# Mutations at the interface between a nanobody and UPF0122 protein FYJ58_10730

The target, UPF0122 protein FYJ58_10730 from Bacillota: MNEIVELSLLFDFYGALLKEQKRQIFEDYVLNDLSLSEIASDRGISRQAVHDTVKRCRKELEEYEEKLSLIKKFQSVKQDVHEIQSIAASIKEHDEIDKIQRIVQLSNRILDEL

The starting binder, a nanobody (VHH): QLQLVESGGGLVQPGGSLRLSCEASGFTSSIVLTAWYRQAPGKQRELVAFISSNGVADYADSVKGRFTISRDNAKNTVYLQMNSLRPEDTAIYYCAKIVARPPGRMRTYWGKGTPVTVSS

Predicted structure:
């Protein structure tokens, strides 16, 4: 499930930037698991109009990510936190200076990205 | 507390200019957008412009070329310079911060709004 997950992530970061009517249609499709036909019926428009709206919203959201890179930045922070957790879990009682130095390095990188 | 204070609204003639300010306090995340929205009577709130912490900006088509969004990091303030104002720009203008918050979702915080009237 890569498409719906990708759309959900885009919406989480950039959905607030969509015009309200388009945003509501996109939310129904991505978060509320409504079919195009159900959305069309609920809103009194054609199925094709719903499909075109979802497609345009996706393009707009992808363009925001191209300009702003907020998802990429957030994923980099998550990756660094995950590595910190892994290093911390591997710490033994002695000879741990390299691990501590790496944790400090990753922490500083997270602070720079935030 | 997280606070947003807008200022700079008022009454102006067509063709005139205003500069709106949005001063923020209590925000510490670098994953943040500052946006200006506006709402005219009887209409839905619409996005006008936004700027990222890195200075990337974009505008609604209706204001492109006339409005400029900018930041002053030292004052923790975002400005909206509005030039060549038209009667259709009449609205309440809202500052918004769209901020990364744990557990990793973006949250929107709104100011109270500052009215702008463009009229002879």
């Amino acid at each position: 499930m890569n498409e719906i997950v990708e759309l959900s992530l885009l919406f989480d970061f950039y959905g607030a930037l969509l015009k309200e009517q388009k945003r509501q249609i996109f939310e129904d499709y991505v978060l509320n698991d409504l079919s195009l036909s159900e959305i069309a019926s609920d809103r009194g428009i054609s199925r094709q109009a719903v499909h075109d709206t979802v497609k345009r919203c996706r393009k707009e959201l992808e363009e925001y990510e191209e300009k702003l890179s907020l998802i990429k930045k957030f994923q980099s922070v998550k990756q660094d936190v995950h590595e910190i957790q892994s290093i911390a879990a591997s710490i033994k009682e002695h000879d741990e200076i390299d691990k501590i130095q790496r944790i400090v390095q990753l922490s500083n990188r997270i602070l720079d990205e935030l | 507390q997280l606070q947003l204070v807008e200022s700079g609204g008022g009454l102006v003639q067509p063709g005139g200019s205003l500069r709106l300010s949005c001063e923020a306090s209590g925000f510490t995340s670098s994953i943040v957008l500052t946006a200006w929205y506006r709402q005219a009577p009887g209409k839905q709130r619409e996005l006008v412009a936004f700027i990222s912490s890195n200075g990337v900006a974009d505008y609604a088509d209706s204001v492109k070329g006339r409005f400029t969004i900018s930041r002053d990091n030292a004052k923790n303030t975002v400005y909206l310079q509005m030039n060549s104002l038209r009667p259709e720009d009449t609205a309440i203008y809202y500052c918004a911060k769209i901020v990364a918050r744990p557990p990793g979702r973006m949250r929107t915080y709104w100011g109270k709004g500052t009215p702008v009237t463009v009229s002879s």

The site comprised helical surface around target Leu17, Tyr64, Leu68 and Leu70, with charged residues nearby, and extended to the terminal Leu114. The nanobody covered the hydrophobic part with Ile31 and Leu33 of CDR1, Phe50 and Val56 of CDR2, and framework Leu47. Its Asp58 and Arg105 formed salt bridges with target Lys67 and Asp12, respectively.

All structures and binding outcomes described here were computed, and none was measured. Residues are numbered sequentially along each chain, not by an antibody scheme. Each round tested a mutation against the reference, the best design up to that point.

## Round 1: Ser52→Phe

In the Ser52→Phe variant, the binder's predicted hold on the target was weaker. Ser52, in CDR2, had only grazed target Leu68, and with phenylalanine there the complex could not be modelled reliably. A light contact need not mean spare room, and the ring was probably too large for the space. Serine was retained.

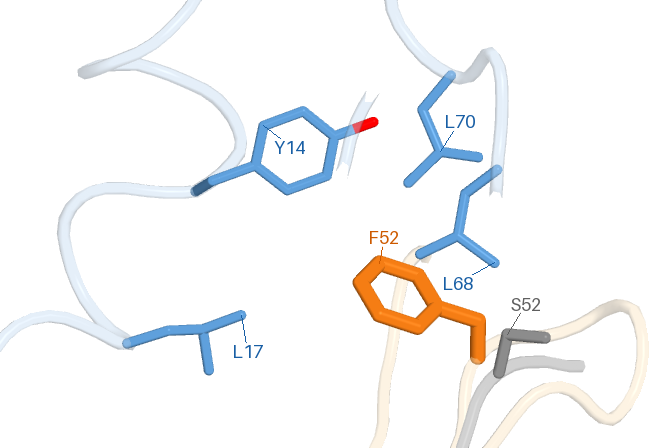
Ser52→Phe, with the old side chain in gray, the new one in orange, and target Tyr14, Leu17, Leu68 and Leu70 in blue. Dashes in these pictures mark polar contacts in a single prediction; the description keeps to bonds found in a majority of the models.

## Round 2: Ser52→Met

As a result of Ser52→Met, predicted affinity decreased. The faint contact with target Leu68 again gave way to an uncertain binding geometry. Methionine is flexible and can adapt where a rigid ring cannot, so the two results together suggested that bulk itself was the difficulty. The reference stood.

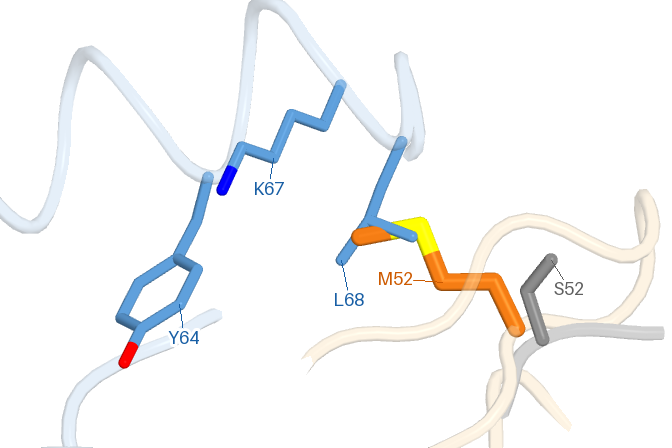
Ser52→Met near target Tyr64, Lys67 and Leu68, with the variant laid onto the earlier design's pose.

## Round 3: Asp58→His

Asp58→His, applied to this binder, yielded what was modelled as a looser binder of the target. The CDR2 aspartate had formed a salt bridge with target Lys67, whereas the variant had no dependable placement. Histidine is mostly uncharged at neutral pH, making loss of the ion pair a likely cause. The mutation was dropped.

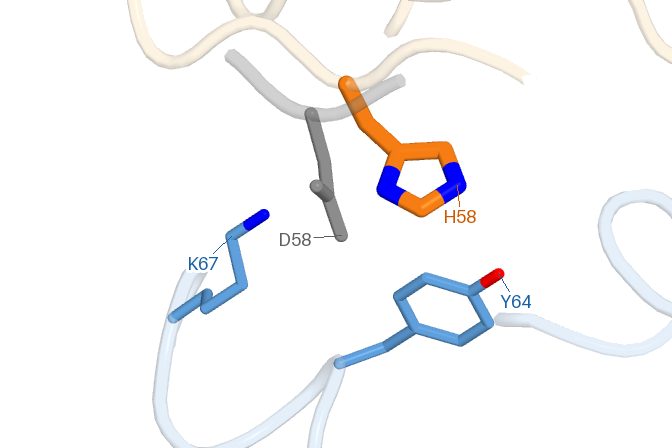
Asp58→His beside target Tyr64 and Lys67.

## Round 4: Asp58→Thr

With Asp58→Thr, the binder's computed grip on the target was weaker, and its position became uncertain. Threonine is close to aspartate in size and can form hydrogen bonds, but it offers target Lys67 no opposite charge. Since both replacements removed the carboxylate, the charge appeared to be what mattered. Asp58 stayed.

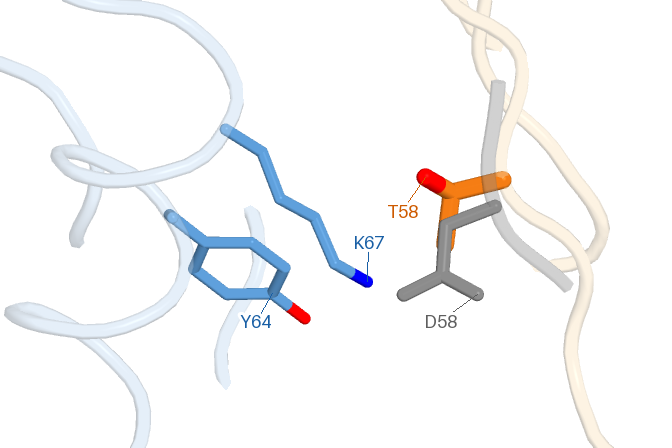
Asp58→Thr beside target Tyr64 and Lys67.

## Round 5: Val56→Ala

Following Val56→Ala, predicted affinity fell. Val56 of CDR2 had rested against target Leu68, and no trustworthy structure emerged for the variant. Alanine lacks the branching methyl groups of valine and may have been too short to cover the leucine. Valine was kept.

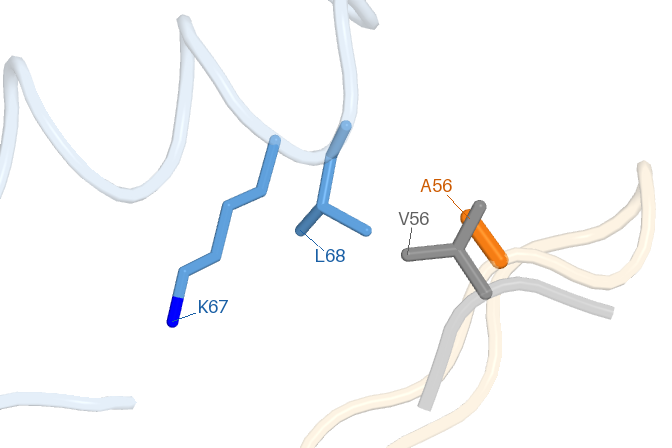
Val56→Ala with target Lys67 and Leu68.

## Round 6: Val56→Tyr

Val56→Tyr gave a binder expected to attach more loosely. The complex was too uncertain to show what replaced the valine's contact with target Leu68. With both a smaller and a much larger residue disfavored, the position seemed to call for a hydrophobic side chain of moderate size. The reference was unchanged.

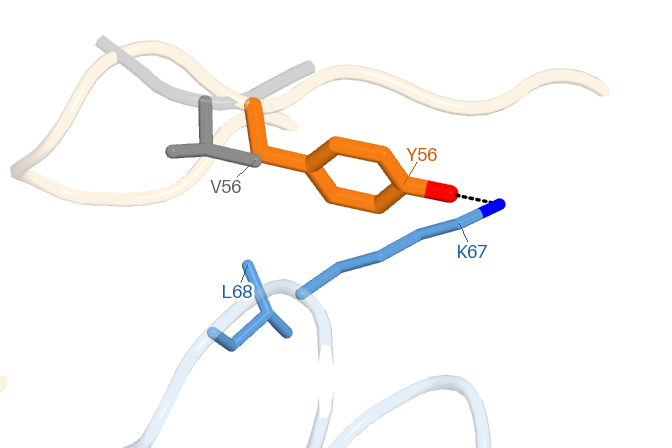
Val56→Tyr with target Lys67 and Leu68.

## Round 7: Ala57→Thr

In the Ala57→Thr variant, the predicted hold on the target was essentially unchanged. Neither residue made a persistent contact with the target, although both neighbors in CDR2 did in the reference. Side chains alternate direction along an extended strand, so this one may have faced away. The mutation was not carried forward.

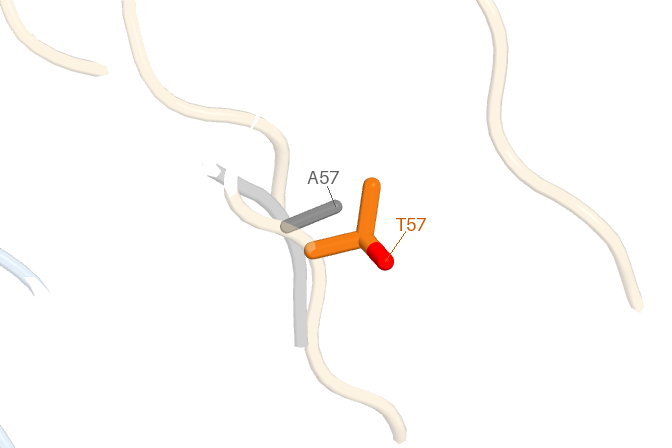
Ala57→Thr, with no target residue near enough to be drawn.

## Round 8: Phe50→Trp

As a result of Phe50→Trp, computed affinity decreased. The CDR2 phenyl ring had nestled among target Leu17, Tyr64 and Leu68, while the tryptophan variant could not be placed with confidence. Tryptophan preserves aromatic character, so its larger ring system or its polar NH was the probable misfit. Phe50 remained.

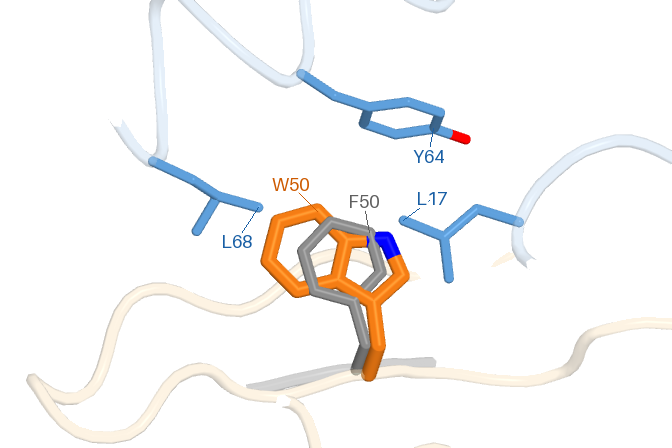
Phe50→Trp with target Leu17, Tyr64 and Leu68.

## Round 9: Leu33→Val

Leu33→Val yielded a looser binder in the prediction. Leu33 of CDR1 had lain against target Leu68 and Leu70, and the variant lacked a well-defined binding mode. Valine is also hydrophobic, but it is shorter and branches nearer the backbone, so it may not have reached those leucines. It was set aside.

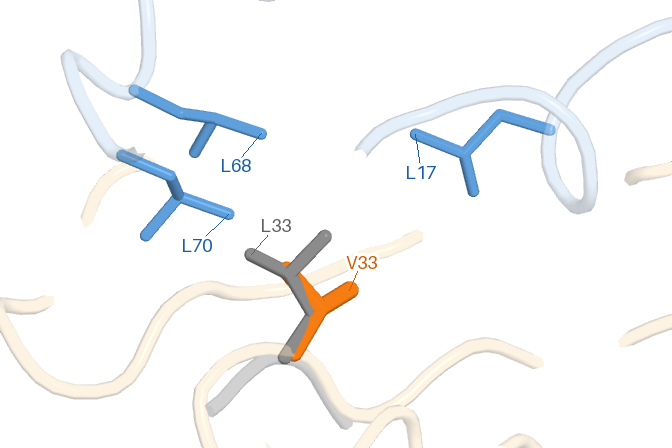
Leu33→Val with target Leu17, Leu68 and Leu70.

## Round 10: Asn54→Asp

In the Asn54→Asp variant, the binder's predicted hold on the target was stronger. Asn54 in CDR2 had no regular partner on the target, whereas the aspartate formed a salt bridge with target Lys73. The two side chains are nearly identical in shape, which pointed to the added negative charge as the source of the gain. This variant became the reference.

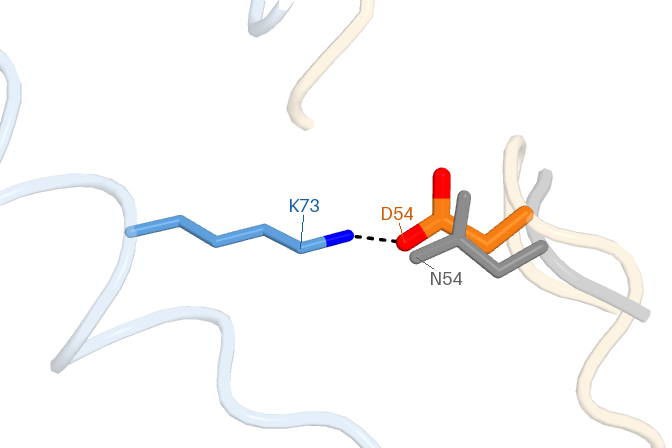
Asn54→Asp beside target Lys73.

## Round 11: Ser52→Ala

After Ser52→Ala, predicted affinity held about level. Alanine brushed target Leu68 just as serine had. The hydroxyl therefore seemed dispensable, and together with the phenylalanine and methionine results this suggested that position 52 mainly needed to be small. The reference kept its serine.

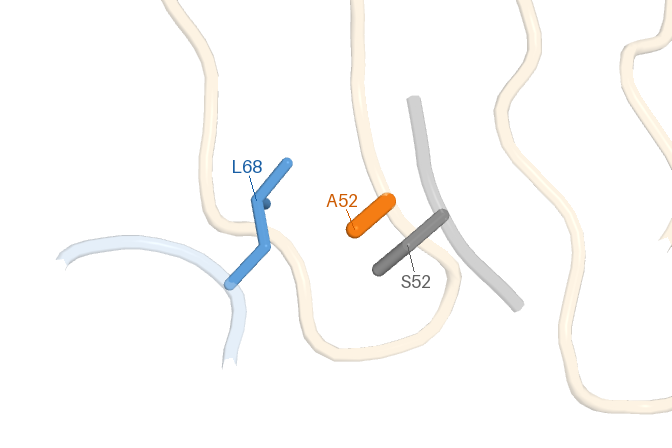
Ser52→Ala beside target Leu68.

## Round 12: Ser30→Trp

Ser30→Trp produced a binder predicted to be roughly equivalent to the reference. In CDR1, Ser30 had hydrogen-bonded to the backbone of target Glu113 and Leu114 and leaned against Leu114. Tryptophan kept the packing but not the hydrogen bonds. Nearby, binder Val32 came into contact with target Leu70, while binder Ile31 parted from Leu114. These changes may have offset one another, or may each have mattered little. The mutation was not adopted.

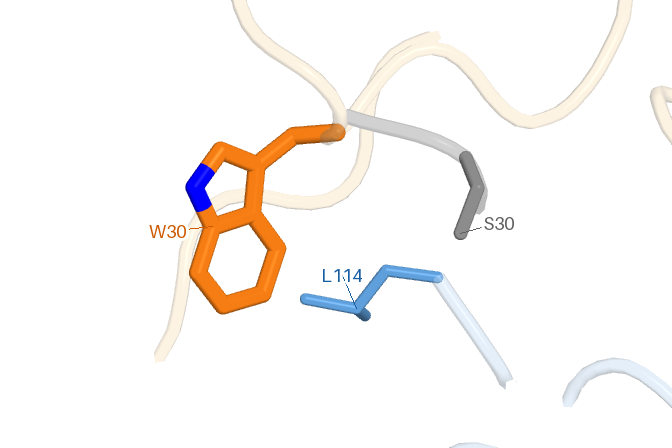
Ser30→Trp near target Leu114, with the old binder laid onto the new pose.

## Round 13: Leu33→Lys

In the Leu33→Lys variant, the modelled hold on the target was far weaker. Leu33 in the current reference touched target Leu17, Leu68 and Leu70, and with lysine no reliable complex was obtained. Burying a charge among leucines strips it of water without supplying a partner, which would explain why this cost more than shortening the side chain to valine. Leucine was retained.

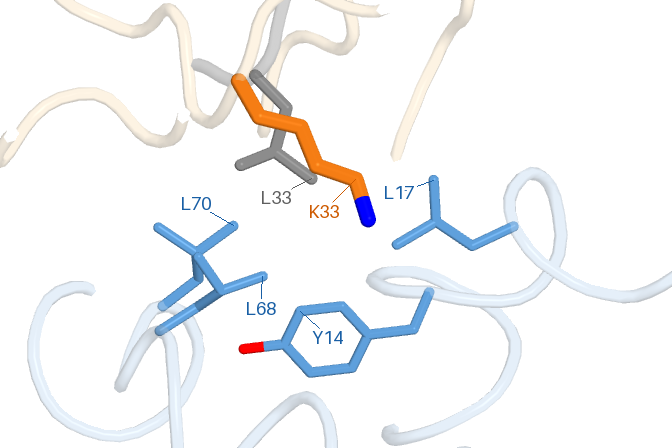
Leu33→Lys with target Tyr14, Leu17, Leu68 and Leu70, the variant laid onto the earlier design's pose.

## Round 14: Val32→Ser

As a result of Val32→Ser, predicted affinity increased greatly. Val32 in CDR1 had made no lasting contact with the target, and serine only skimmed target Leu70, while binder Ile31 lost its contact with target Leu114. These contacts did not explain so large a gain. A small polar residue might have let the loop settle more favorably, but that remained conjecture. The variant, which also carried Asp54, became the reference.

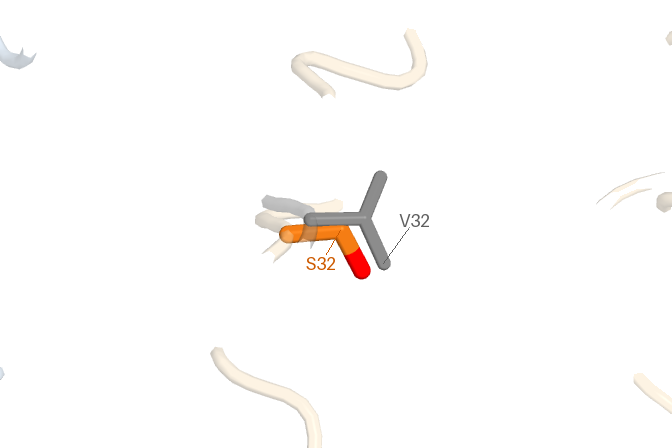
Val32→Ser, with no target residue close enough to appear.

## Round 15: Ile98→Leu

Ile98→Leu, applied to the new reference, yielded a binder predicted to be tighter. Both isomers at this CDR3 position made only glancing contact with target Ala16 and Leu17. The differences lay further along the loop, where binder Ala100 gained packing against target Phe13, and binder Arg105 against target Asp12. Moving the side-chain branch away from the backbone may have helped CDR3 lie against that helix. The mutation was carried forward.

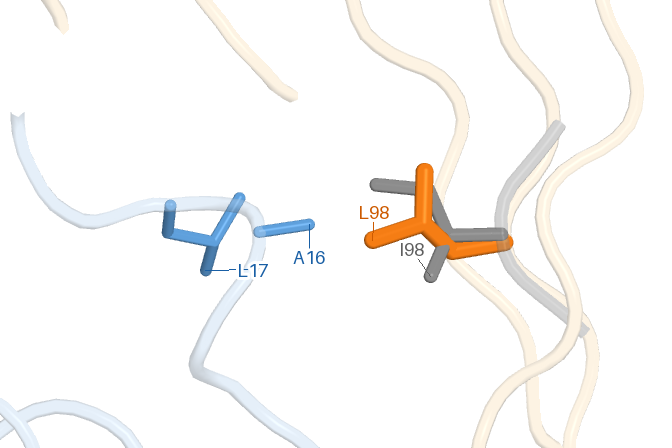
Ile98→Leu near target Ala16 and Leu17.

## Round 16: Pro103→Tyr

With Pro103→Tyr, the binder's expected hold on the target was weaker. The backbone of Pro103 in CDR3 had hydrogen-bonded to target Lys78; tyrosine lost that bond and merely grazed target Phe74. Binder Val56 gained contact with target Lys67, but binder Ser29 left target Leu114 and binder Ser30 lost hydrogen bonds to target Glu113. Proline restricts the backbone and may have held the loop in a shape suited to the site. It was kept.

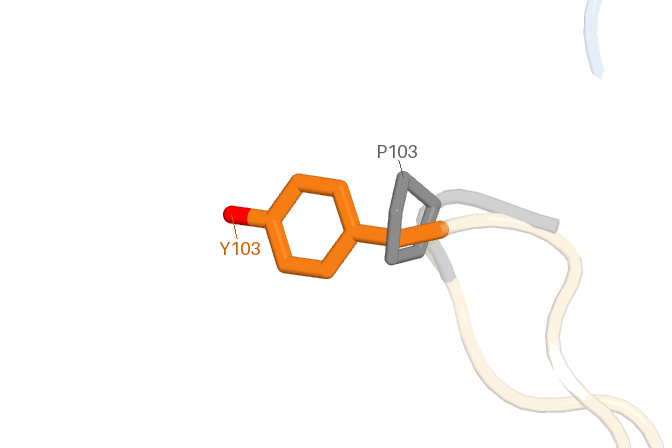
Pro103→Tyr, with no target residue near enough to be shown.

## Round 17: Phe50→Asn

Following Phe50→Asn, computed affinity declined. Where the ring had packed against target Leu17, Tyr64 and Leu68, asparagine scarcely reached Tyr64. Binder Leu33 also lost contact with target Leu70, and binder Ser30 lost hydrogen bonds to target Glu113, although binder Ile31 picked up target Val77. A small polar amide presumably left the hydrophobic patch poorly covered. Given the tryptophan result, phenylalanine appeared well matched in both size and polarity, and it stayed.

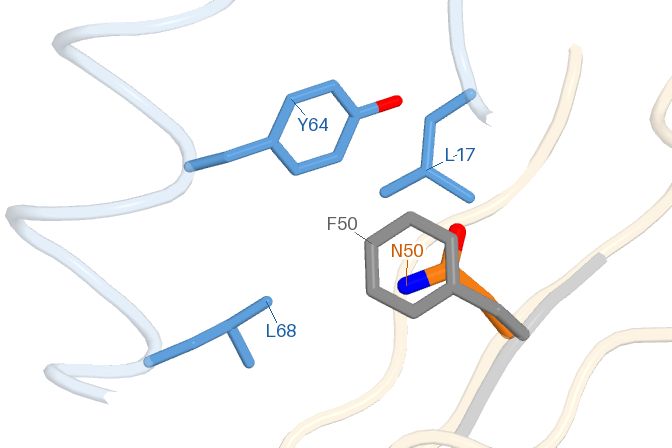
Phe50→Asn with target Leu17, Tyr64 and Leu68.

## Round 18: Ser30→Thr

Ser30→Thr gave a binder modelled as about equal to the reference. Ser30 had packed against target Glu113 and hydrogen-bonded to its backbone and side chain, whereas threonine kept no consistent contact with the target. As with tryptophan, losing the hydrogen bonds carried no clear cost, perhaps because water competes well for polar groups near the end of a chain. The reference was retained.

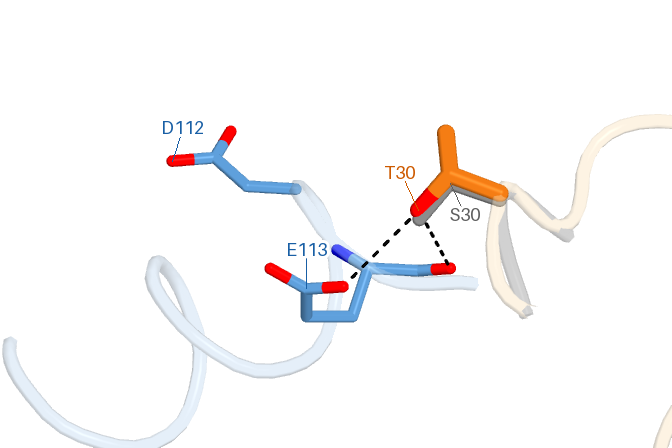
Ser30→Thr near target Asp112 and Glu113.

## The design with Val32→Ser, Asn54→Asp and Ile98→Leu

The best design of the series: QLQLVESGGGLVQPGGSLRLSCEASGFTSSISLTAWYRQAPGKQRELVAFISSDGVADYADSVKGRFTISRDNAKNTVYLQMNSLRPEDTAIYYCAKLVARPPGRMRTYWGKGTPVTVSS

It combined Val32→Ser, Asn54→Asp and Ile98→Leu, one mutation in each CDR. It ranked far above the starting nanobody in predicted binding, and its interface was modelled with confidence.

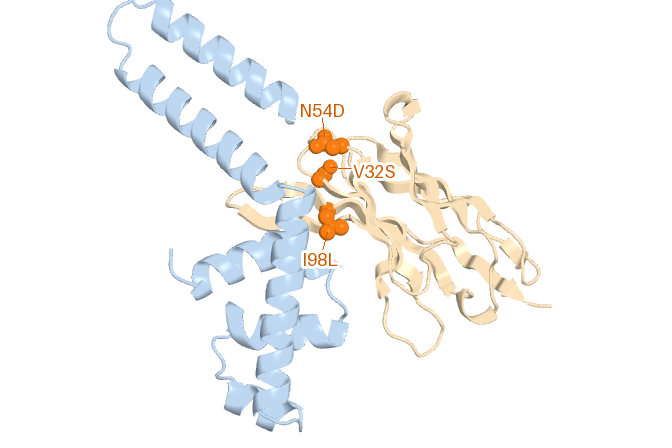
The whole final complex, with the target in pale blue, the binder in pale orange and the side chains that differ from the start as orange spheres.

## What the predictions favored against this target

The predictions favored a closely fitted hydrophobic cover for target Leu17, Tyr64, Leu68 and Leu70. On the binder, this meant leucine at 33, phenylalanine at 50 and valine at 56, with a small residue, serine or alanine, at 52. Beside that core they favored aspartates at binder positions 54 and 58, paired with target Lys73 and Lys67.

They also preferred serine at binder position 32, leucine at 98 and proline at 103, possibly for their effects on loop shape. Positions 30 and 57 tolerated the replacements tried. Binder Ile31, Tyr37, Leu47, Ala100, Arg105 and Met106 were among the other interface residues, but their importance went untested.

The changes to avoid, by these predictions, were added bulk at 50, 52 or 56, shorter side chains at 33, 50 or 56, loss of the negative charge at 58, and tyrosine in place of Pro103. Most disfavored was a positive charge at 33, facing the target's cluster of leucines.